Mutational analysis of a minibinder against a DUF2442 domain-containing protein

The binding site on this DUF2442 domain-containing protein from Chromatiaceae poses a mixed chemical problem. Leucine, proline and methionine side chains share the surface with acidic and basic residues and an exposed stretch of strand backbone. A binder must cover the nonpolar groups while offering partners to the polar groups from which it displaces water.

Target sequence: MIKIIEANFIENGCLELAFSNGAKGVFDVWLYCSNRQGPLLEPLQSENYIKRYFIDMGALGWPNGLELSPERLYELCEIKQAA

Starting sequence of the 94-residue minibinder: QISIEVKKVTVEKKGDNTIVTATLKDPKKLADFLKKYPGKARVKLWLETDSSPSFAASDGKLENGKYIVTVPSANLYDGPLRVNLAAEPLSKNQ

Predicted starting complex, target first:
Amino acid sequence: MIKIIEANFIENGCLELAFSNGAKGVFDVWLYCSNRQGPLLEPLQSENYIKRYFIDMGALGWPNGLELSPERLYELCEIKQAA
Amino acid sequence: QISIEVKKVTVEKKGDNTIVTATLKDPKKLADFLKKYPGKARVKLWLETDSSPSFAASDGKLENGKYIVTVPSANLYDGPLRVNLAAEPLSKNQ
Repeated sequence: MIKIIEANFIENGCLELAFSNGAKGVFDVWLYCSNRQGPLLEPLQSENYIKRYFIDMGALGWPNGLELSPERLYELCEIKQAA
Repeated sequence: QISIEVKKVTVEKKGDNTIVTATLKDPKKLADFLKKYPGKARVKLWLETDSSPSFAASDGKLENGKYIVTVPSANLYDGPLRVNLAAEPLSKNQ
């Protein structure tokens, strides 16, 4: 089962993620939010809020309840890097 | 930690709350895990649509091969619902 083992804020709404299988990728939080709507997105306009991420059960989450599974993040990061 | 495969998902909107039912491909896998760690397991379901961001529910129940959660309707928009389900033993810090 794949897990996120490390996350680091870079810049411009982006986090570098390291996965338990040795893969690394960039998760673009602002791009992820740009095609979506709802109350969970509003604080993520702020880079200071984006930096308040946490890892729980190998997933990446924020205090307001937005949280992505490790499998989903692996898909999203691979898609962006393959482009 | 174990990953639990979901066969299908159904939703029932009841005003401000939506009931999400995840039919498990192998419900015995989750049932046996919960039996092994009675009162000492965490189960988490992540829910996402193409129009709304992913969020987690951790207060669900396993009944008759289905994992059932109630989530805020405001967190879900139209589109196919995508889910992931996992369980782990409680951490030593709890």

Every structure described here, and every gain, loss or lack of change in binding, is computed rather than measured. Each mutant is compared with the parent sequence, meaning the best design up to that point.

If the binder undergoes Pro53Tyr/Asn84Tyr, its complex with the target is predicted to form far less readily. In a binder loop, Pro53 rests against target Arg36, Leu40, Leu41 and Leu66; tyrosine keeps the leucines but trades Arg36 for Gly38 and Pro39. On strand 7, Tyr84 reaches target Met1 and Pro70 but forfeits the hydrogen bond to Ser69. Binder Glu48 also loses its hydrogen bond to target Tyr32, suggesting that one or both bulky rings disturb the surrounding fit.

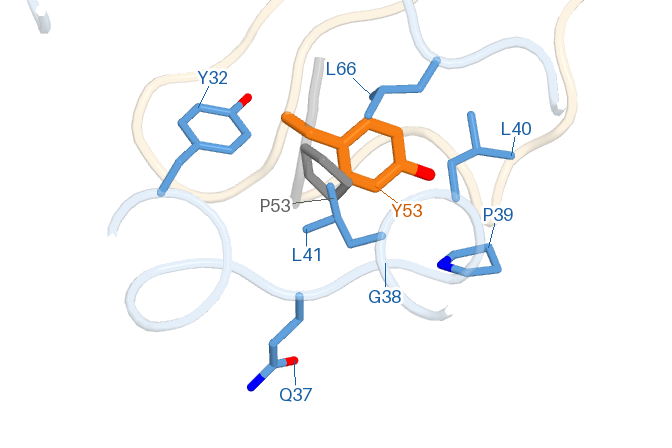
Pro53Tyr, with the old side chain in gray, the new one in orange, and target residues including Pro39, Leu40, Leu41 and Leu66 in blue. Only one of the repeated predictions is pictured each time, with dashes for its possible hydrogen bonds; a bond that most other predictions lack is treated as absent in the text.

Lys44Ser/Arg82His: a much worse predicted binder. Lys44, on strand 3, forms salt bridges with target Asp56 and Glu67, while Arg82, on strand 7, lies against target Arg72. The mutant cannot be placed reliably on the target, so its contacts are unknown. Removing the lysine's charge is a plausible cause, although the histidine may contribute.

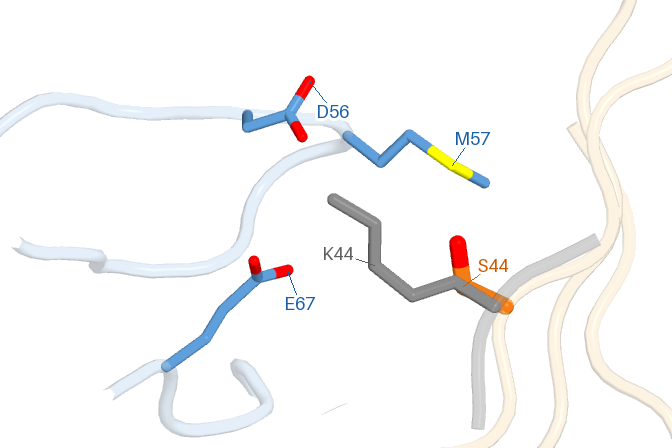
Lys44Ser with target Asp56, Met57 and Glu67.

Carrying Ala86Thr/Glu88Asp, the binder is computed to bind far worse than the parent sequence. Both positions lie on strand 7, where Glu88 leans on target Met57 and Ala86 only grazes it. The modelled complex is too uncertain to interpret, and these modest original contacts do not explain so large a loss.

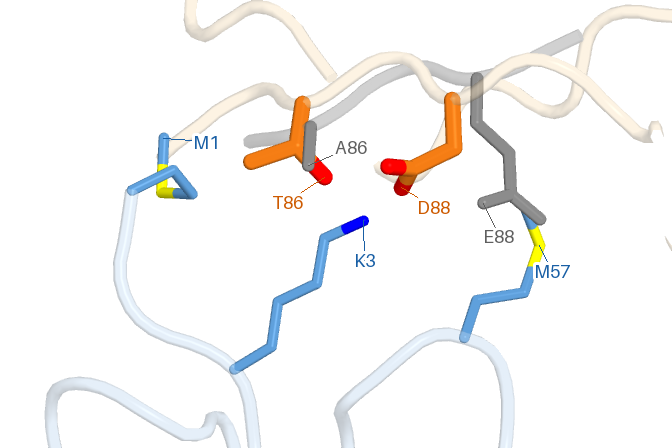
Ala86Thr/Glu88Asp with target Met1, Lys3 and Met57.

Versus the parent sequence, the Asn75Tyr/Asn84Asp mutant is predicted to be the stronger binder. Loop residue Asn75 touches target Leu40, and the broader tyrosine covers Pro39 as well. Asp84, similar in size to asparagine, preserves the hydrogen bond to target Ser69, though it brings a negative charge near target Glu71. The benefit cannot be assigned to either mutation alone, and both are carried forward.

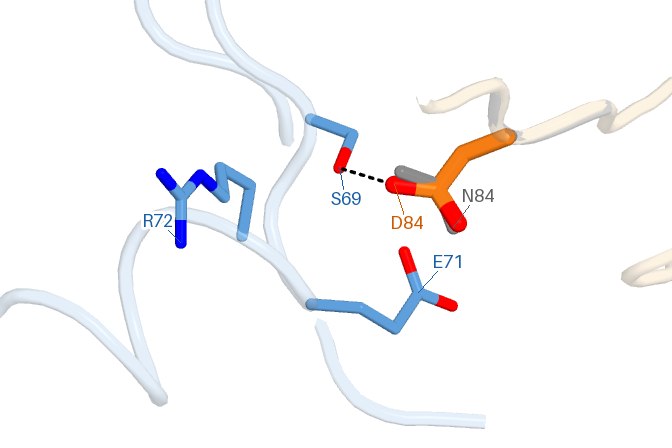
Asn84Asp with target Ser69, Glu71 and Arg72.

With Ser54Val/Ala74Glu, the binder is expected to bind much less tightly. Loop residue Ser54 hydrogen-bonds to target Tyr32 and to the backbone of target Glu67. Valine retains only packing against Glu67 and Leu68, and binder Ser52 and Pro53 lose hold of target Arg36. Glu74, also in a loop, gives up a faint contact with target Pro39. A branched side chain without a hydroxyl probably fits poorly where the backbones meet.

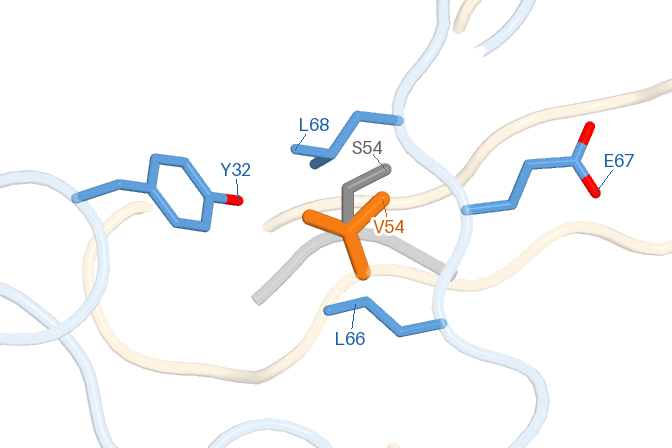
Ser54Val with target Tyr32, Leu66, Glu67 and Leu68.

The Gln1Ser/Glu88Gln mutant's modelled engagement with the target intensifies. At the N terminus, serine exchanges glutamine's contacts with target Met1, Lys3 and Met57 for a hydrogen bond to Lys3. Gln88 stays against Met57 but no longer puts a negative charge near target Asp56, which may relieve repulsion. Both mutations enter the parent sequence.

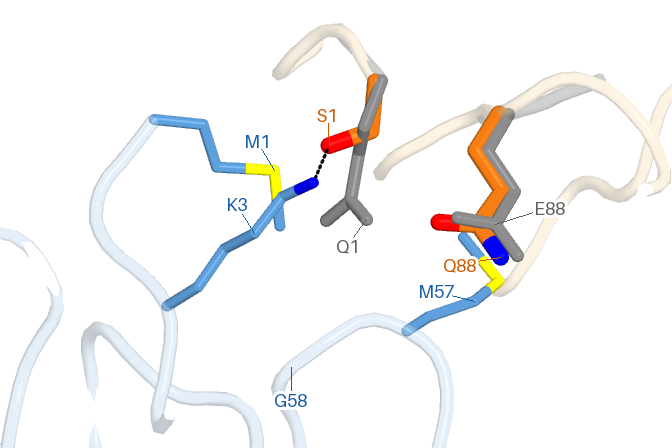
Gln1Ser/Glu88Gln with target Met1, Lys3, Met57 and Gly58.

If the binder undergoes Arg42Phe/Asp50Ile, the complex is expected to form less readily. On strand 3, phenylalanine maintains Arg42's contact with target Met57 but cannot replace its salt bridge to Asp56. Loop position 50 merely brushes target Asn35 and Arg36 before and after, so the missing salt bridge is the more evident explanation.

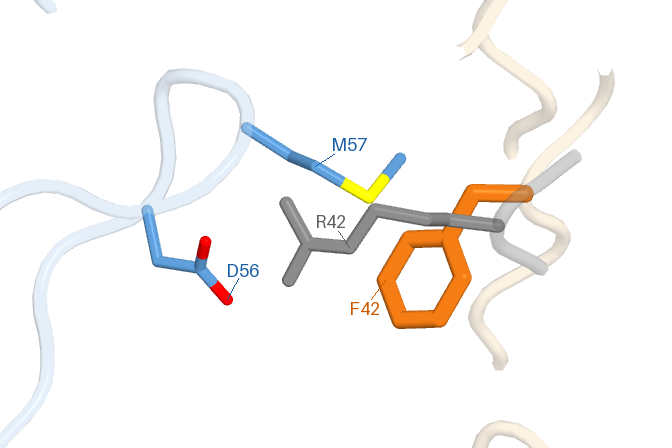
Arg42Phe with target Asp56 and Met57.

Ser51Lys/Ser58Thr: essentially no change in predicted binding. Loop position 51 makes a backbone-to-backbone hydrogen bond with target Gln37, which lysine supplies just as serine does. Loop position 58 has no persistent contact in either form. The parent sequence is retained.

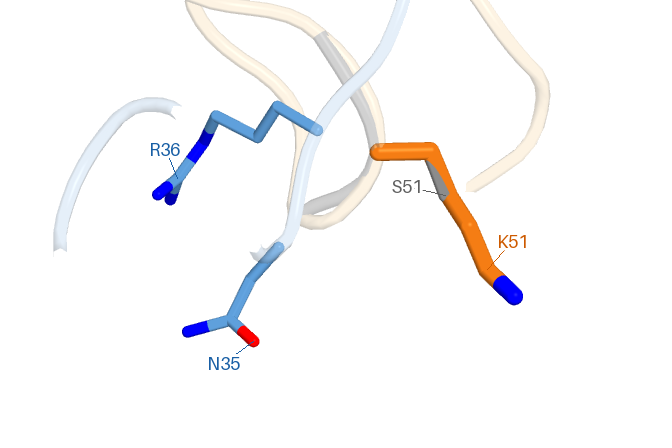
Ser51Lys with target Asn35 and Arg36.

Carrying Ser3Ala/Val11Ala/Ser51Lys/Ala74Glu, the binder is predicted to bind better than the parent sequence. Marginal loop contacts become firmer, with Ala3 settling against target Met1 and Glu74 against target Pro39, although binder Ser1 loses its hydrogen bond to target Lys3. Lys51 keeps the backbone bond, and Ala11, on strand 1, lies outside the interface. The added packing may account for the gain, but no single mutation is isolated as the cause. All four are kept.

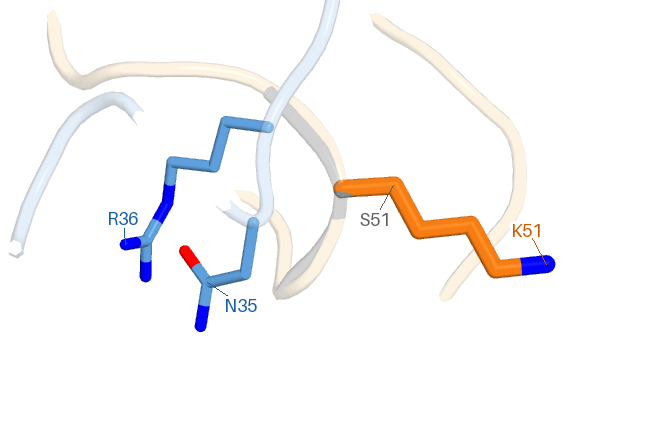
Ser51Lys beside target Asn35 and Arg36.

Versus the parent sequence, the Tyr77Ala/Leu90Lys mutant is computed to be the stronger binder. Tyr77 lies against target Gln37 and Gly38, whereas alanine scarcely reaches Gln37. Position 90, likewise in a loop, makes no lasting contact as either residue. The contacts do not explain this improvement. Both mutations are carried forward.

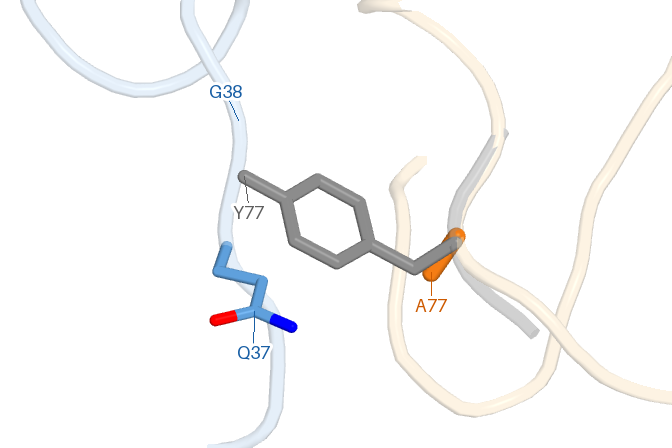
Tyr77Ala with target Gln37 and Gly38.

With Ala3Ser/Lys51Arg/Ala56Arg/Glu74Ile, the binder is expected to bind about as tightly. Arg56, on strand 4, adds a backbone hydrogen bond to target Gly65 and a salt bridge to target Glu67, while Ser3 hydrogen-bonds to target Glu71. Arg51 and Ile74 preserve the existing contacts. Binder Lys44, however, loses its packing against Glu67, so the new interactions may be offset by this and by the cost of desolvating polar groups. None of the mutations is adopted.

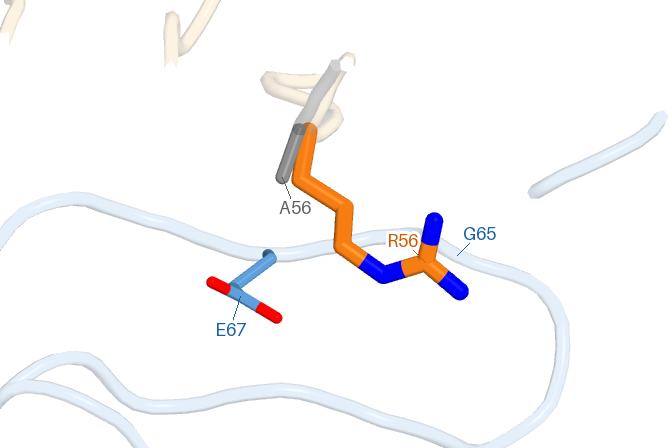
Ala56Arg with target Gly65 and Glu67.

The Arg82Asp/Ala87Phe mutant's predicted engagement with the target weakens. Although Arg82 sits near the like charge of target Arg72, it also lies against that side chain and forms a salt bridge with target Glu75. The short aspartate holds neither partner, which probably outweighs any relief from repulsion. Further along strand 7, Phe87 only skims target Met57, as alanine does.

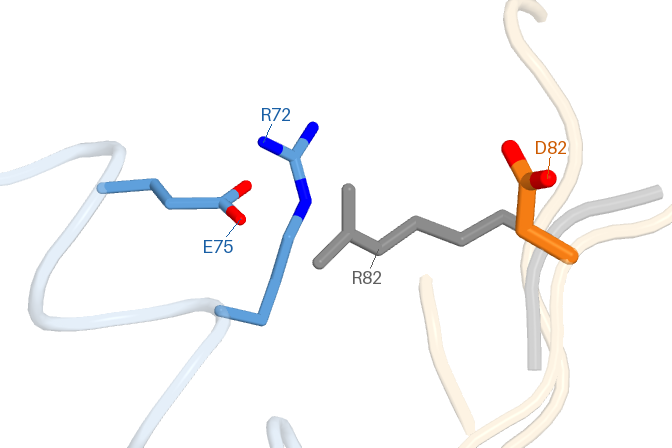
Arg82Asp with target Arg72 and Glu75.

If the binder undergoes Lys51Asn/Tyr75Asn, the complex is predicted to form about as readily. Asn51 maintains the backbone bond to target Gln37, and Asn75 keeps target Leu40 while releasing Pro39. The tyrosine therefore seems dispensable here, hinting that Asp84 matters more in their earlier joint gain. The parent sequence is unchanged.

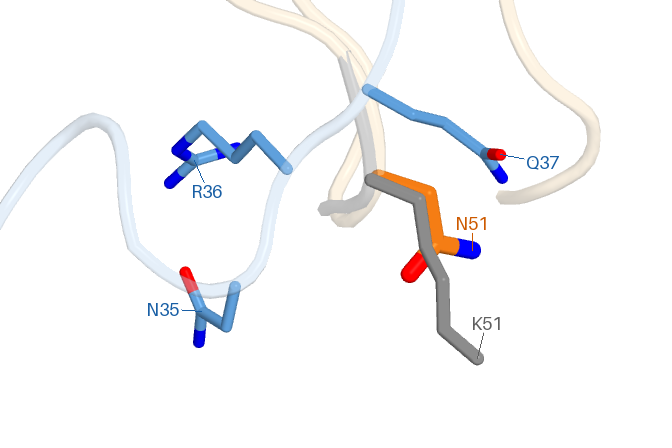
Lys51Asn with target Asn35, Arg36 and Gln37.

Glu48Lys/Ser54Ala: a far worse binder by computation. Glu48, on strand 3, hydrogen-bonds to target Tyr32 and forms salt bridges with Arg36 and Arg72; lysine loses these bonds and sets a positive charge against Arg72. Ala54 keeps its backbone hydrogen bonds but lacks the hydroxyl that binds the backbone of target Glu67. Binder Ser52 and Pro53 again lose target Arg36. Both the reversed charge and the missing hydroxyl could contribute.

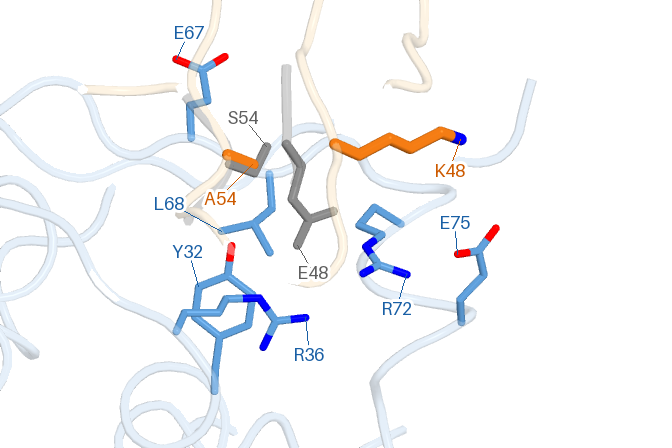
Glu48Lys/Ser54Ala with target Tyr32, Arg36, Glu67, Leu68, Arg72 and Glu75.

Carrying Asp50Ser/Gln88Asp, the binder is expected to bind worse than the parent sequence. Position 50 remains at the fringe of target Asn35 and Arg36, and position 88 still meets target Met57, so the contacts offer no clear cause. The result is consistent with a preference for neutral glutamine over an acid at 88, though losing Asp50 may also matter.

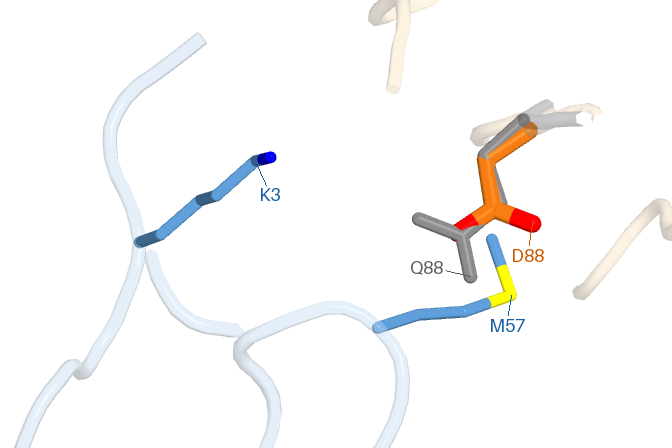
Gln88Asp with target Lys3 and Met57.

Versus the parent sequence, the Lys44Arg/Asp50Glu/Pro53Val/Ser54Lys mutant is predicted to be much the weaker binder. No dependable arrangement of the complex emerges. The mutations at 44 and 50 conserve charge, whereas the others remove the proline ring seated against target Tyr32, Arg36, Leu41 and Leu66 and the hydroxyl bonded to target Glu67. Disruption of this loop would fit the earlier losses involving 53 and 54, but remains an inference.

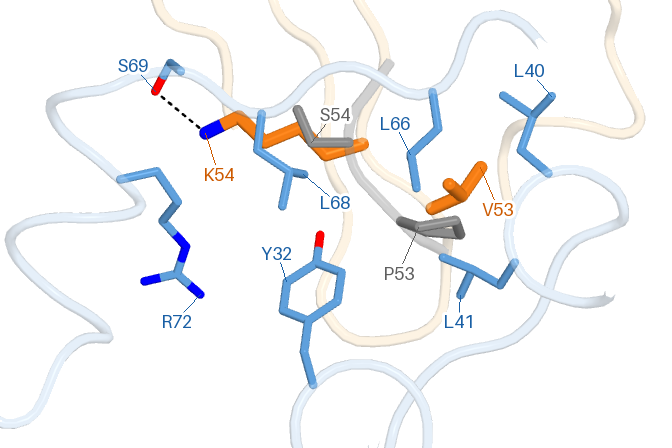
Pro53Val/Ser54Lys with target residues including Tyr32, Leu41, Leu66 and Leu68.

With Glu48Asp/Ala86Ser, the binder is expected to bind less tightly. Aspartate, one methylene shorter, keeps the salt bridge to target Arg72 but no longer reaches Tyr32 or Arg36, and binder Pro53 loses those same partners. Ser86 touches target Met1 as alanine does. Position 48 thus appears to need length as well as negative charge.

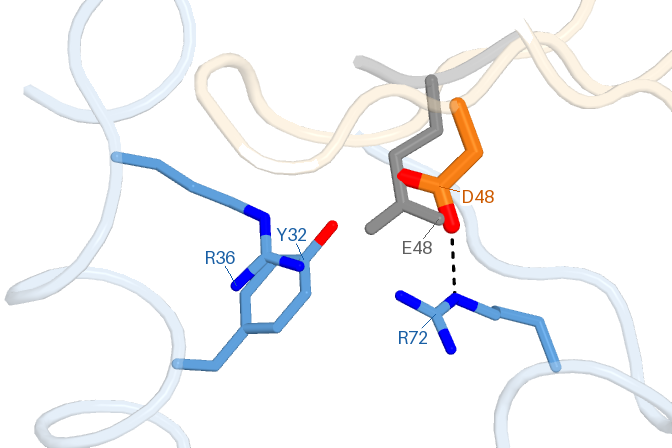
Glu48Asp with target Tyr32, Arg36 and Arg72.

The best design overall carries Gln1Ser/Ser3Ala/Val11Ala/Ser51Lys/Ala74Glu/Asn75Tyr/Tyr77Ala/Asn84Asp/Glu88Gln/Leu90Lys. It is predicted to bind far better than the starting design, and its interface is modelled with confidence.

Final sequence: SIAIEVKKVTAEKKGDNTIVTATLKDPKKLADFLKKYPGKARVKLWLETDKSPSFAASDGKLENGKYIVTVPSEYLADGPLRVDLAAQPKSKNQ

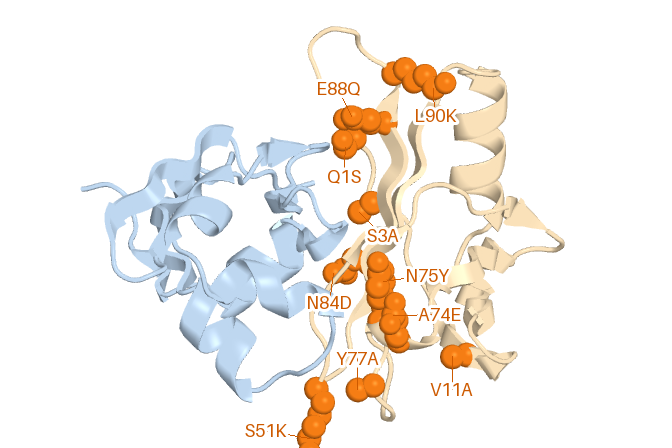
The whole final complex, with the target in pale blue, the binder in pale orange, and side chains that differ from the start as orange spheres.

The predictions favor a binder that preserves its central contacts and varies those around them, although each preference is inferred from mutations made in combination. The segment from 51 to 55 supplies backbone hydrogen bonds to target Tyr32, Arg36, Gln37 and Glu67, with proline preferred at 53 and a small, hydroxyl-bearing serine at 54. Strand 3 supplies complementary charges: Arg42 for target Asp56, Lys44 for target Asp56 and Glu67, and a full-length glutamate at 48 for target Arg36 and Arg72. Binder Trp46 and Phe55 provide aromatic packing, but alternatives to them are untested.

On strand 7, the favored residues are a long, basic arginine at 82, a compact hydrogen-bonding aspartate at 84 facing target Ser69, and neutral glutamine at 88 against target Met57. Binder loop positions 51, 74 and 75 tolerate varied side chains, and 77 needs no aromatic ring. The predictions argue against replacing Pro53 or Ser54, removing or reversing the salt-bridging charges, shortening Glu48, or placing a bulky ring at 84 or an acid at 88.